Scientist: An arginine stands out on one helical face of this target, a bacterial DUF1330 domain-containing protein, where it forms a salt bridge with an aspartate of our nanobody.

The target is: MATYLVGHIRIKDAILWQQYVDGVRESLRAFAAEVVFRGAKTAVLAGEHPYEQVVLIHFADQAMLQQWFSSQEYQSLIPLRDRAAEVMIASYEG

The starting nanobody is: QVQLVESGGGLVQPGGSLRLSCVASGFTVRDFIMNWFRQAPGKEREFVAGVFPGDGATYYADSVKGRFTVSRDDAKNTVYLQMNSLKPEDTGVYYCKRLALGTLPGLWGQGTQVTVSS

Computed backbone of the complex, before any changes:
């Protein structure tokens, strides 16, 4: 089953956020993952959604996403991520 | 040419201390996130400690918190890892890493061996 990571972001520090994004790009290379979309929220059409940006990352399956997320390289980026932004990250199958 | 060279590894008894150095050439360490990783035989590299650019705030893996201290000397363009209260499970090859930034790729050093054995 194809697996997608959806990250919702509110940036606290744009310079650190760019460094996090660069680190994530490098960490994904070994996991056959692809950033499918990045975008800024333009409107809330229904409900409540306080985040400002979104990223979608495709993984071949849930096991690959879990291996990447638990990898030491990605885990080492979490302090940078949390200093740079408030995030909500979830995974989905489709 | 950009380069990271680690040194200071060696054999030490449990409870001992070592200080590792990572000397950088071709770029300024203050401008990058600099990390230490380690790799025990048969295991994947694991994160140890890191230092943020600029103000030099530090962060650590839970397994070394309170025992290891990472620091940066901007004048010598060098990152240090002070390792105290060493345990046999700290044995491994220690690598310095510069994280990617923009078009600049991540960079690994060659590593320095640390062996903690009675």

Colleague: That is target Arg83, paired with binder Asp55 in CDR2, numbering sequentially along each chain. Every structure and binding effect we discuss comes from computation, with no experiment behind it.

Scientist: Binder Gly106, in CDR3, hydrogen-bonds through its backbone to target Glu26. What does serine in place of Gly106 do to the strength of the complex?

Colleague: Strengthens it, by prediction, making this the running best. Serine keeps the backbone bond and adds another to Glu26, probably helping because a hydroxyl suits a carboxylate.

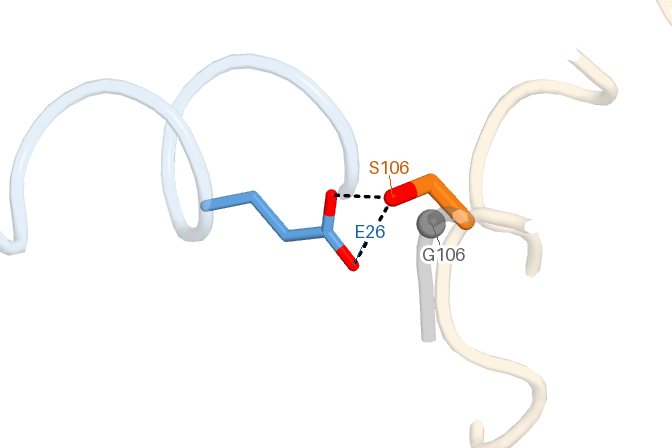
Serine in place of Gly106 beside target Glu26, with the old residue gray, the new orange and the target blue. Each close-up shows one of several predicted models, with close polar atoms joined by dashes; the discussion ignores those that don't recur across predictions.

Scientist: Should I expect serine in place of Arg30, with leucine in place of Pro53, to leave binding intact or change it? Arg30 in CDR1 has no lasting contact; Pro53 in CDR2 rests on target Leu16.

Colleague: Expect a change for the better, so both carry forward. Ser30 has no lasting contact either, and Leu53 still meets Leu16, so the contacts don't explain the gain.

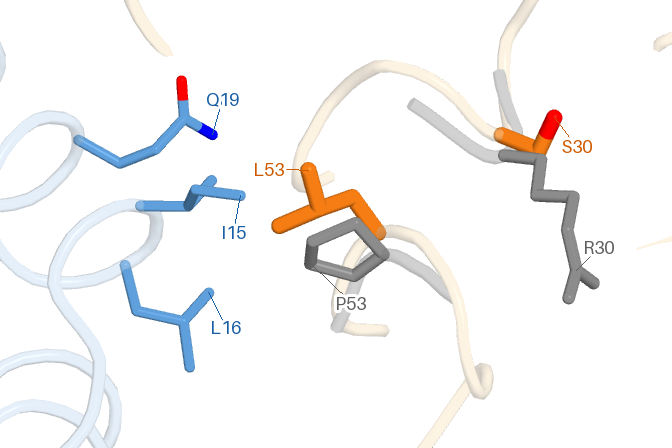
Leucine in place of Pro53 and serine in place of Arg30, with target Ile15, Leu16 and Gln19.

Scientist: In CDR3, Gly102's backbone bonds to target Asp22. Does the variant with leucine in place of Gly102 weaken or strengthen the association?

Colleague: Weakens it in the model, so glycine stays. Leucine touches target Gln18 and makes backbone bonds to Asp22 and Arg25, while binder Ala100 gains target Glu26. Those added contacts leave the loss unexplained.

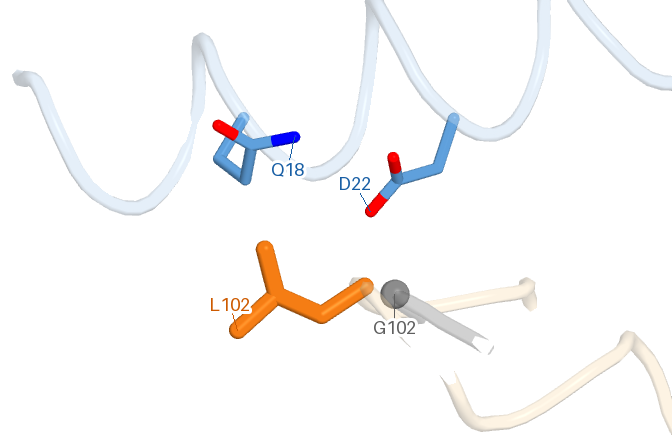
Leucine in place of Gly102, with target Gln18 and Asp22.

Scientist: Phe52 in CDR2 lies against target Leu80 and Arg83, and Leu101 in CDR3 against target Gln19. Would proline in place of Phe52, with methionine in place of Leu101, be a gain or a loss?

Colleague: A large predicted loss, with no reliable binding arrangement. Removing the ring may empty a hydrophobic contact, though the mutations can't be judged separately.

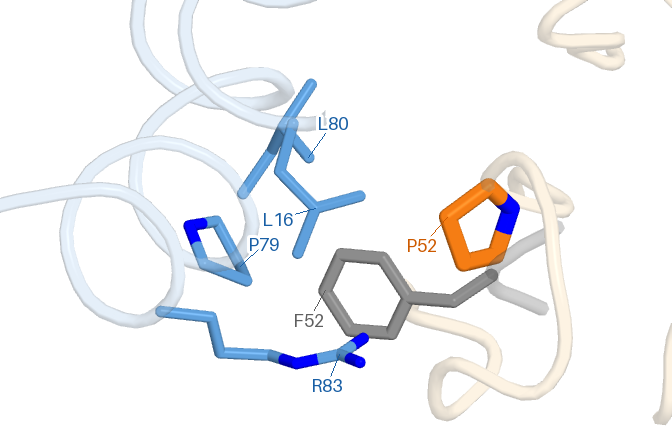
Proline in place of Phe52, with target Leu16, Pro79, Leu80 and Arg83.

Scientist: Ile33 in CDR1 touches target Leu80, and Leu53 touches target Leu16. What do valine in place of Ile33 and proline in place of Leu53 do to the complex?

Colleague: They strengthen it computationally, giving a new running best. Val33 keeps Leu80, touches target Gln19 and bonds to it through the backbone. Restored Pro53 keeps Leu16, and binder Ala100 gains target Glu26. A smaller residue at 33 may let the backbone approach, but neither mutation is isolated.

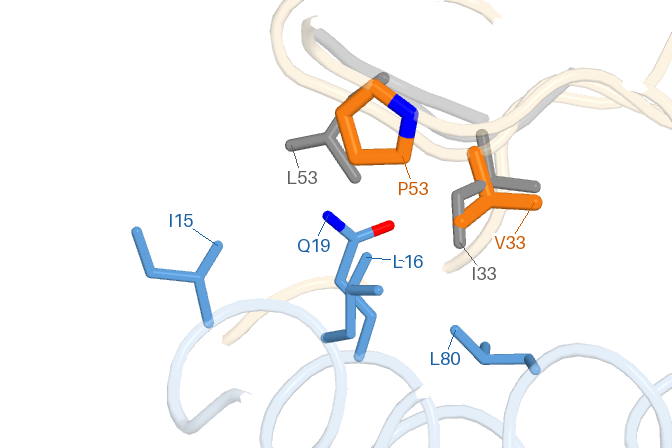
Valine in place of Ile33 and proline in place of Leu53, with target Leu16, Gln19 and Leu80.

Scientist: Phe52 now contacts target Leu16, Pro79, Leu80 and Arg83. Should I expect tyrosine in place of Phe52 to change binding?

Colleague: Yes, for the worse. Tyrosine hydrogen-bonds to Pro79's backbone and keeps Leu80 and Arg83, but stops packing against Leu16 and Pro79. Accommodating the hydroxyl probably shifts the ring.

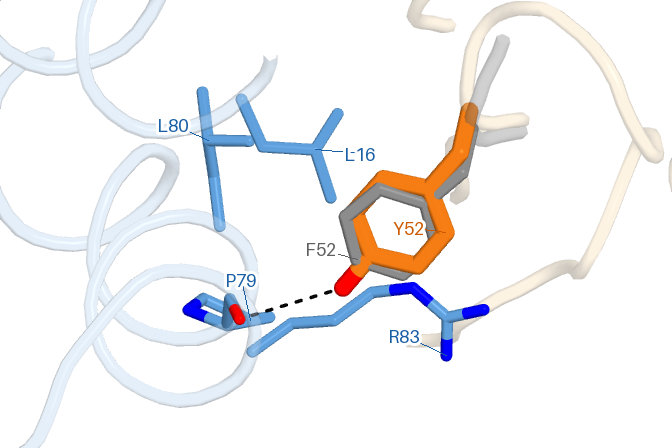
Tyrosine in place of Phe52, with target Leu16, Pro79, Leu80 and Arg83.

Scientist: Ala57 in CDR2 grazes target Arg83, and Gly102's backbone now bonds to target Asp22 and Arg25. Do valine in place of Ala57 and valine in place of Gly102 weaken or strengthen the association?

Colleague: They are predicted to weaken it. Val57 presses on Arg83, while Val102 loses the Arg25 bond. Branching beside the backbone may disturb that loop, though either mutation could be responsible.

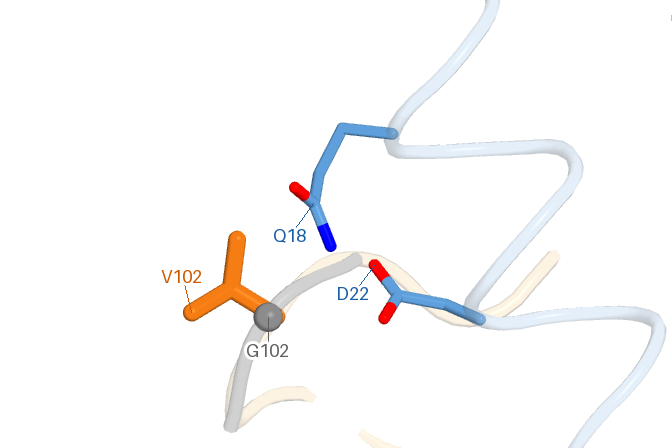
Valine in place of Gly102, with target Gln18 and Asp22.

Scientist: Tyr59 in CDR2 sits on target Pro79. Would phenylalanine in place of Tyr59, with arginine in place of the backbone-bonded Gly102, be a gain or a loss?

Colleague: Neither, as modelled, and the running best stands. Phe59 keeps Pro79; Arg102 keeps both backbone bonds and reaches target Gln18. Tyrosine's hydroxyl looks dispensable, unless the two effects cancel.

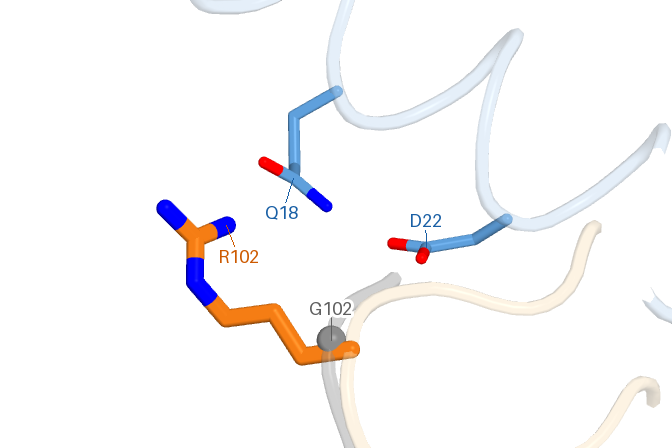
Arginine in place of Gly102, with target Gln18 and Asp22.

Scientist: Asn35 in CDR1 brushes target Ser76, and Phe52 covers the patch around target Leu80. What do serine in place of Asn35 and lysine in place of Phe52 do to the complex?

Colleague: They weaken it sharply in the prediction, leaving no trustworthy pose. Lysine would bring positive charge to a hydrophobic patch beside target Arg83, though Ser35 may contribute too.

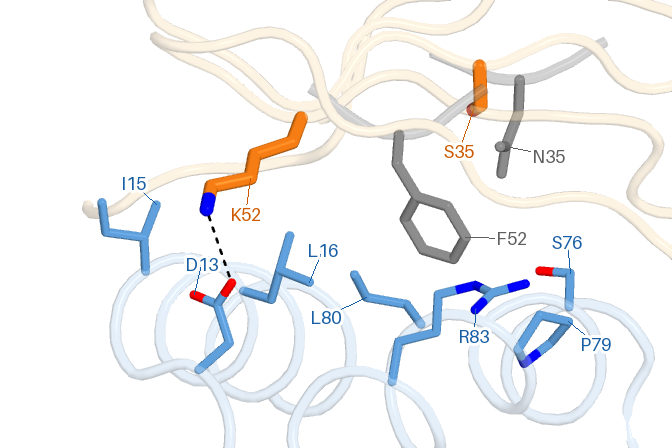
Lysine in place of Phe52 and serine in place of Asn35, with target Ser76, Pro79, Leu80 and Arg83.

Scientist: Should I expect tyrosine in place of Gly102, whose backbone holds target Asp22 and Arg25, to leave binding intact?

Colleague: Yes, predicted binding stays about the same, and glycine remains. Tyrosine preserves both bonds and touches target Gln18. Bulk can evidently fit, so size alone cannot explain leucine's result.

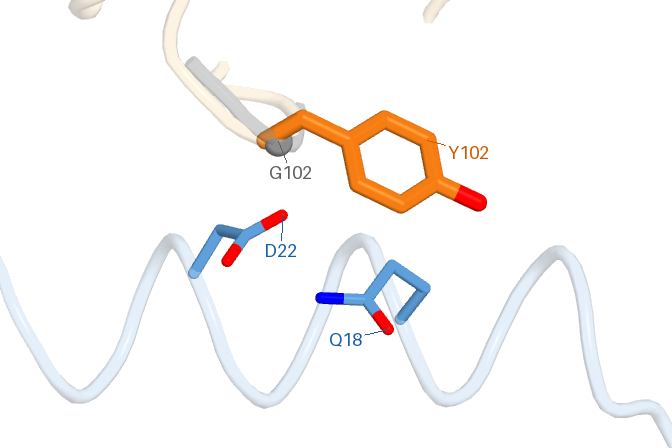
Tyrosine in place of Gly102, with target Gln18 and Asp22.

Scientist: Does valine in place of Tyr59, the ring on target Pro79, weaken or strengthen the association?

Colleague: Weakens it greatly, by computation. Valine still touches Pro79, but binder framework residue Glu46 loses target Gln72. A flat ring probably cradles proline better than a short branch does.

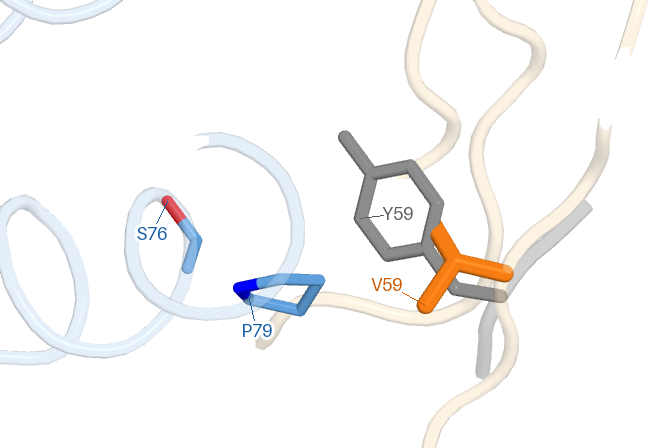
Valine in place of Tyr59, with target Ser76 and Pro79.

Scientist: Ala57 just reaches target Arg83, and Ala100 in CDR3 nestles against target Asp22 and Glu26. Would arginine in place of Ala57, with serine in place of Ala100, be a gain or a loss?

Colleague: A heavy predicted loss. Arg57 puts positive charge against Arg83, and Ser100 only skims the target. Repulsion and looser packing could both matter.

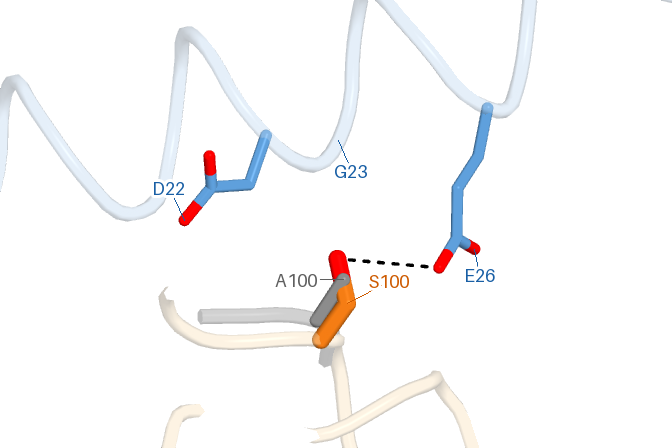
Serine in place of Ala100, with target Asp22, Gly23 and Glu26.

Scientist: What does alanine in place of Phe52, alone, do to the complex, given that ring's contacts with target Leu16, Pro79, Leu80 and Arg83?

Colleague: Weakens it drastically in the model, which finds no dependable pose. A methyl group presumably cannot cover that patch, and this single mutation marks the ring as an anchor.

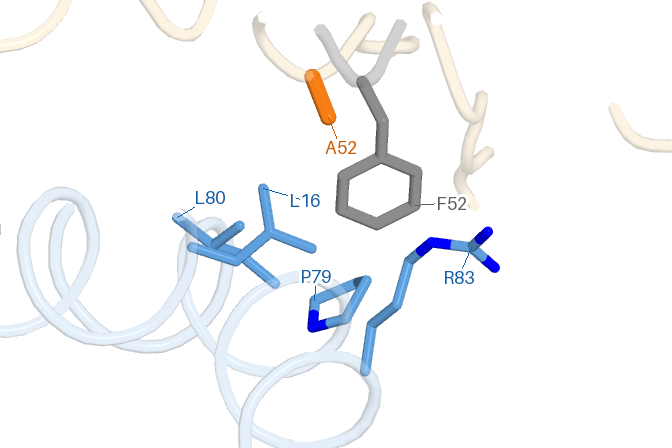
Alanine in place of Phe52, with target Leu16, Pro79, Leu80 and Arg83.

Scientist: Should I expect tryptophan in place of Tyr59 to change binding at target Pro79?

Colleague: Expect it to become much worse. Tryptophan still meets Pro79, and binder Leu99 gains target Gln19, Gly23 and Leu77, so the contacts offer no clear cause. Perhaps the double ring is too wide.

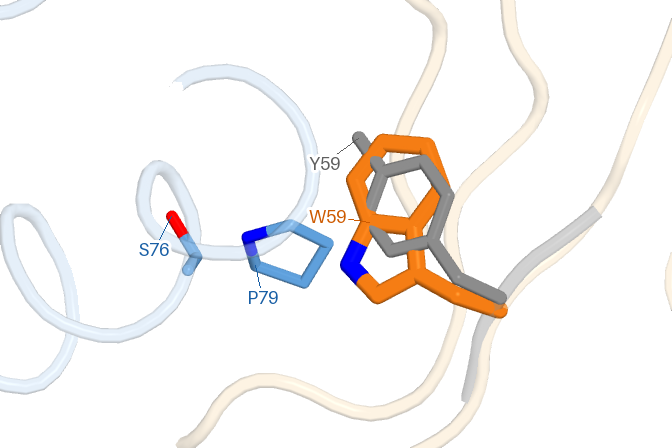
Tryptophan in place of Tyr59, with target Ser76 and Pro79.

Scientist: Leu101 leans on target Gln18 and Gln19. Does proline in place of Leu101 weaken or strengthen the association?

Colleague: Strengthens it, by prediction, and becomes the running best. Proline only grazes target Asp22, while binder Leu99 gains target Gln19, Gly23 and Leu77. Phe52 gives up target Leu16, and Ala100 gives up Asp22. Proline may stiffen CDR3 in a useful shape.

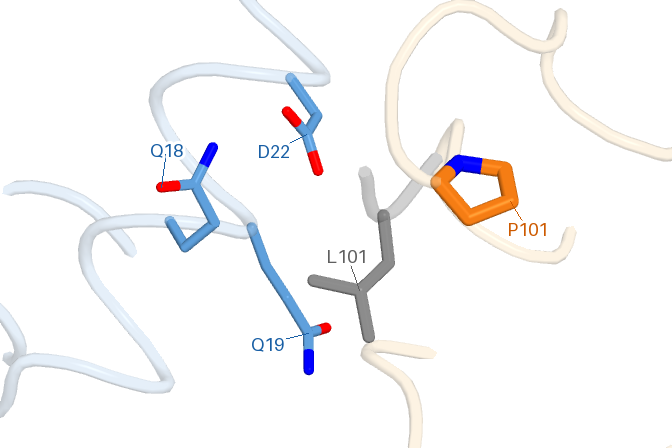
Proline in place of Leu101, with target Gln18, Gln19 and Asp22.

Scientist: Asn35 lightly touches target Ser76, and Tyr59 covers target Pro79. Would leucine in place of Asn35, with isoleucine in place of Tyr59, be a gain or a loss?

Colleague: A severe computed loss, with no credible pose. Losing the ring is a plausible cause, as with valine, but Leu35's share is unknown.

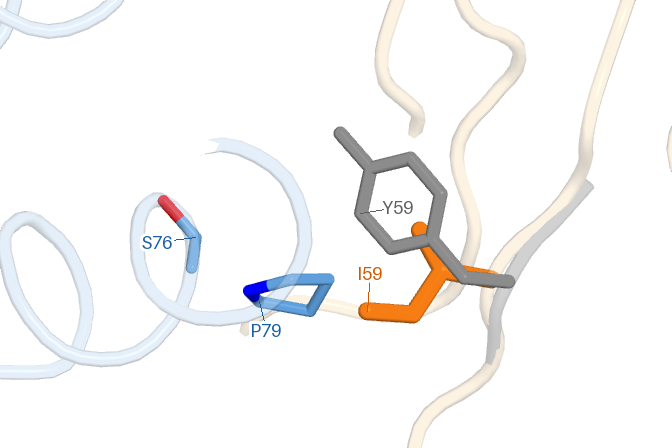
Isoleucine in place of Tyr59, laid onto the earlier design's pose, with target Ser76 and Pro79.

Scientist: Ala100 now rests on target Glu26. What does lysine in place of Ala100 do to the complex?

Colleague: Weakens it greatly in the prediction, and no convincing pose emerges. Despite the acidic neighbours, there is probably too little room for a long side chain.

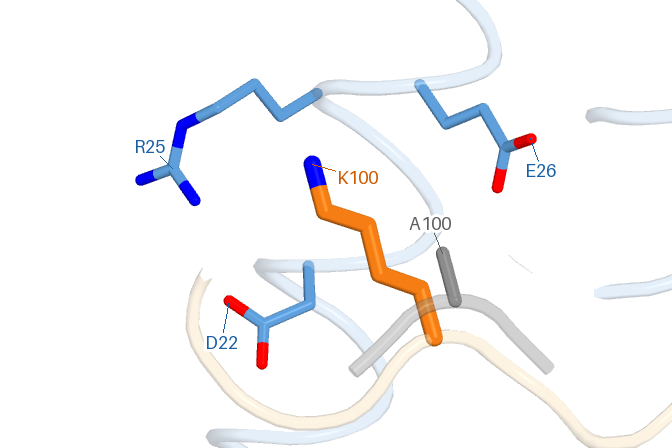
Lysine in place of Ala100, with target Asp22, Arg25 and Glu26.

Scientist: Phe52 holds target Pro79, Leu80 and Arg83, and Ala100 meets target Glu26. Should I expect leucine in place of Phe52, with glycine in place of Ala100, to change binding?

Colleague: Yes, much for the worse, with the modelled pose uncertain. Leucine lacks the flat face and glycine the methyl group; either absence could be to blame.

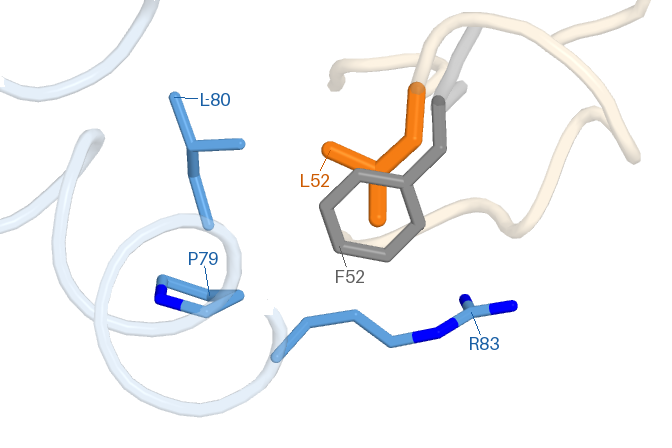
Leucine in place of Phe52, with target Pro79, Leu80 and Arg83.

Scientist: Val33 touches target Leu80 and bonds to target Gln19 through its backbone; Leu99 in CDR3 contacts target Gln19, Gly23 and Leu77. Do alanine in place of Val33 and threonine in place of Leu99 weaken or strengthen the association?

Colleague: They are predicted to strengthen it, and both are kept. Ala33 retains both interactions, while Thr99 only brushes Gln19 and Leu80. Smaller side chains may ease crowding, but the contacts don't establish that.

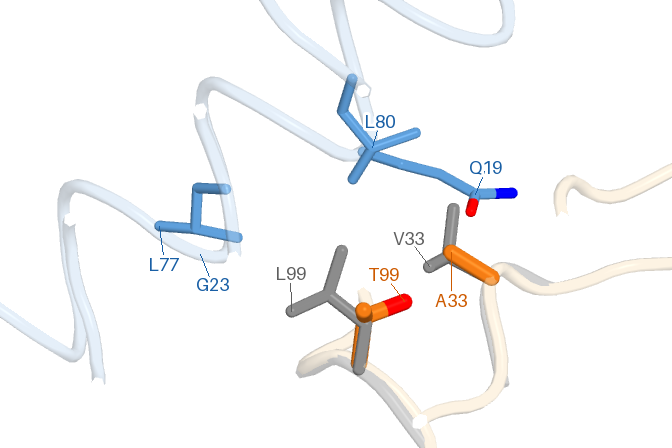
Threonine in place of Leu99 and alanine in place of Val33, with target Gln19, Gly23, Leu77 and Leu80.

Scientist: Which design is best overall?

Colleague: That one, predicted to bind far better than the start, with a confidently modelled interface. It carries Ser30, Ala33, Thr99, Pro101 and Ser106.

Its sequence is: QVQLVESGGGLVQPGGSLRLSCVASGFTVSDFAMNWFRQAPGKEREFVAGVFPGDGATYYADSVKGRFTVSRDDAKNTVYLQMNSLKPEDTGVYYCKRTAPGTLPSLWGQGTQVTVSS

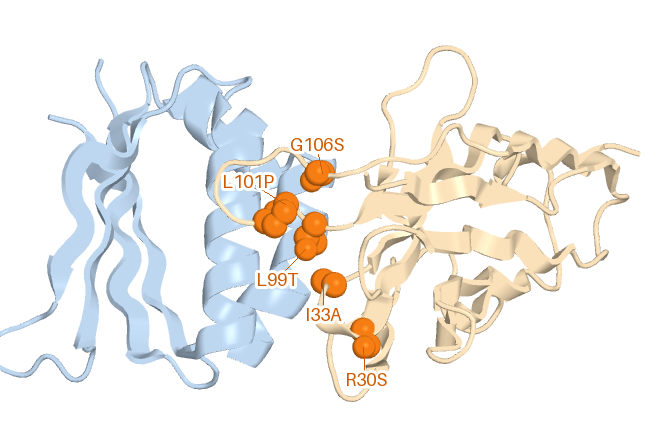
The final complex, target pale blue and binder pale orange, with side chains that differ from the start as orange spheres.

Scientist: So what does this target want from a binder?

Colleague: The predictions favor phenylalanine at binder position 52 against target Pro79, Leu80 and Arg83, and a single aromatic ring at 59 on Pro79. Binder Asp55 pairs with Arg83, while framework Phe37, Glu46 and Phe47 meet target Gln72 and Ser76, though none of those four is varied.

Along the target's polar stretch, they favor backbone bonds from binder positions 31 and 33 to Gln19 and from 102 to Asp22 and Arg25, plus serine at 106 for Glu26. Small residues appear to suit 33, 99 and 100, and proline suits 101. They disfavor replacing Phe52, putting aliphatic residues or tryptophan at 59, lysine at 100 or leucine at 102, and probably adding positive charge beside target Arg83.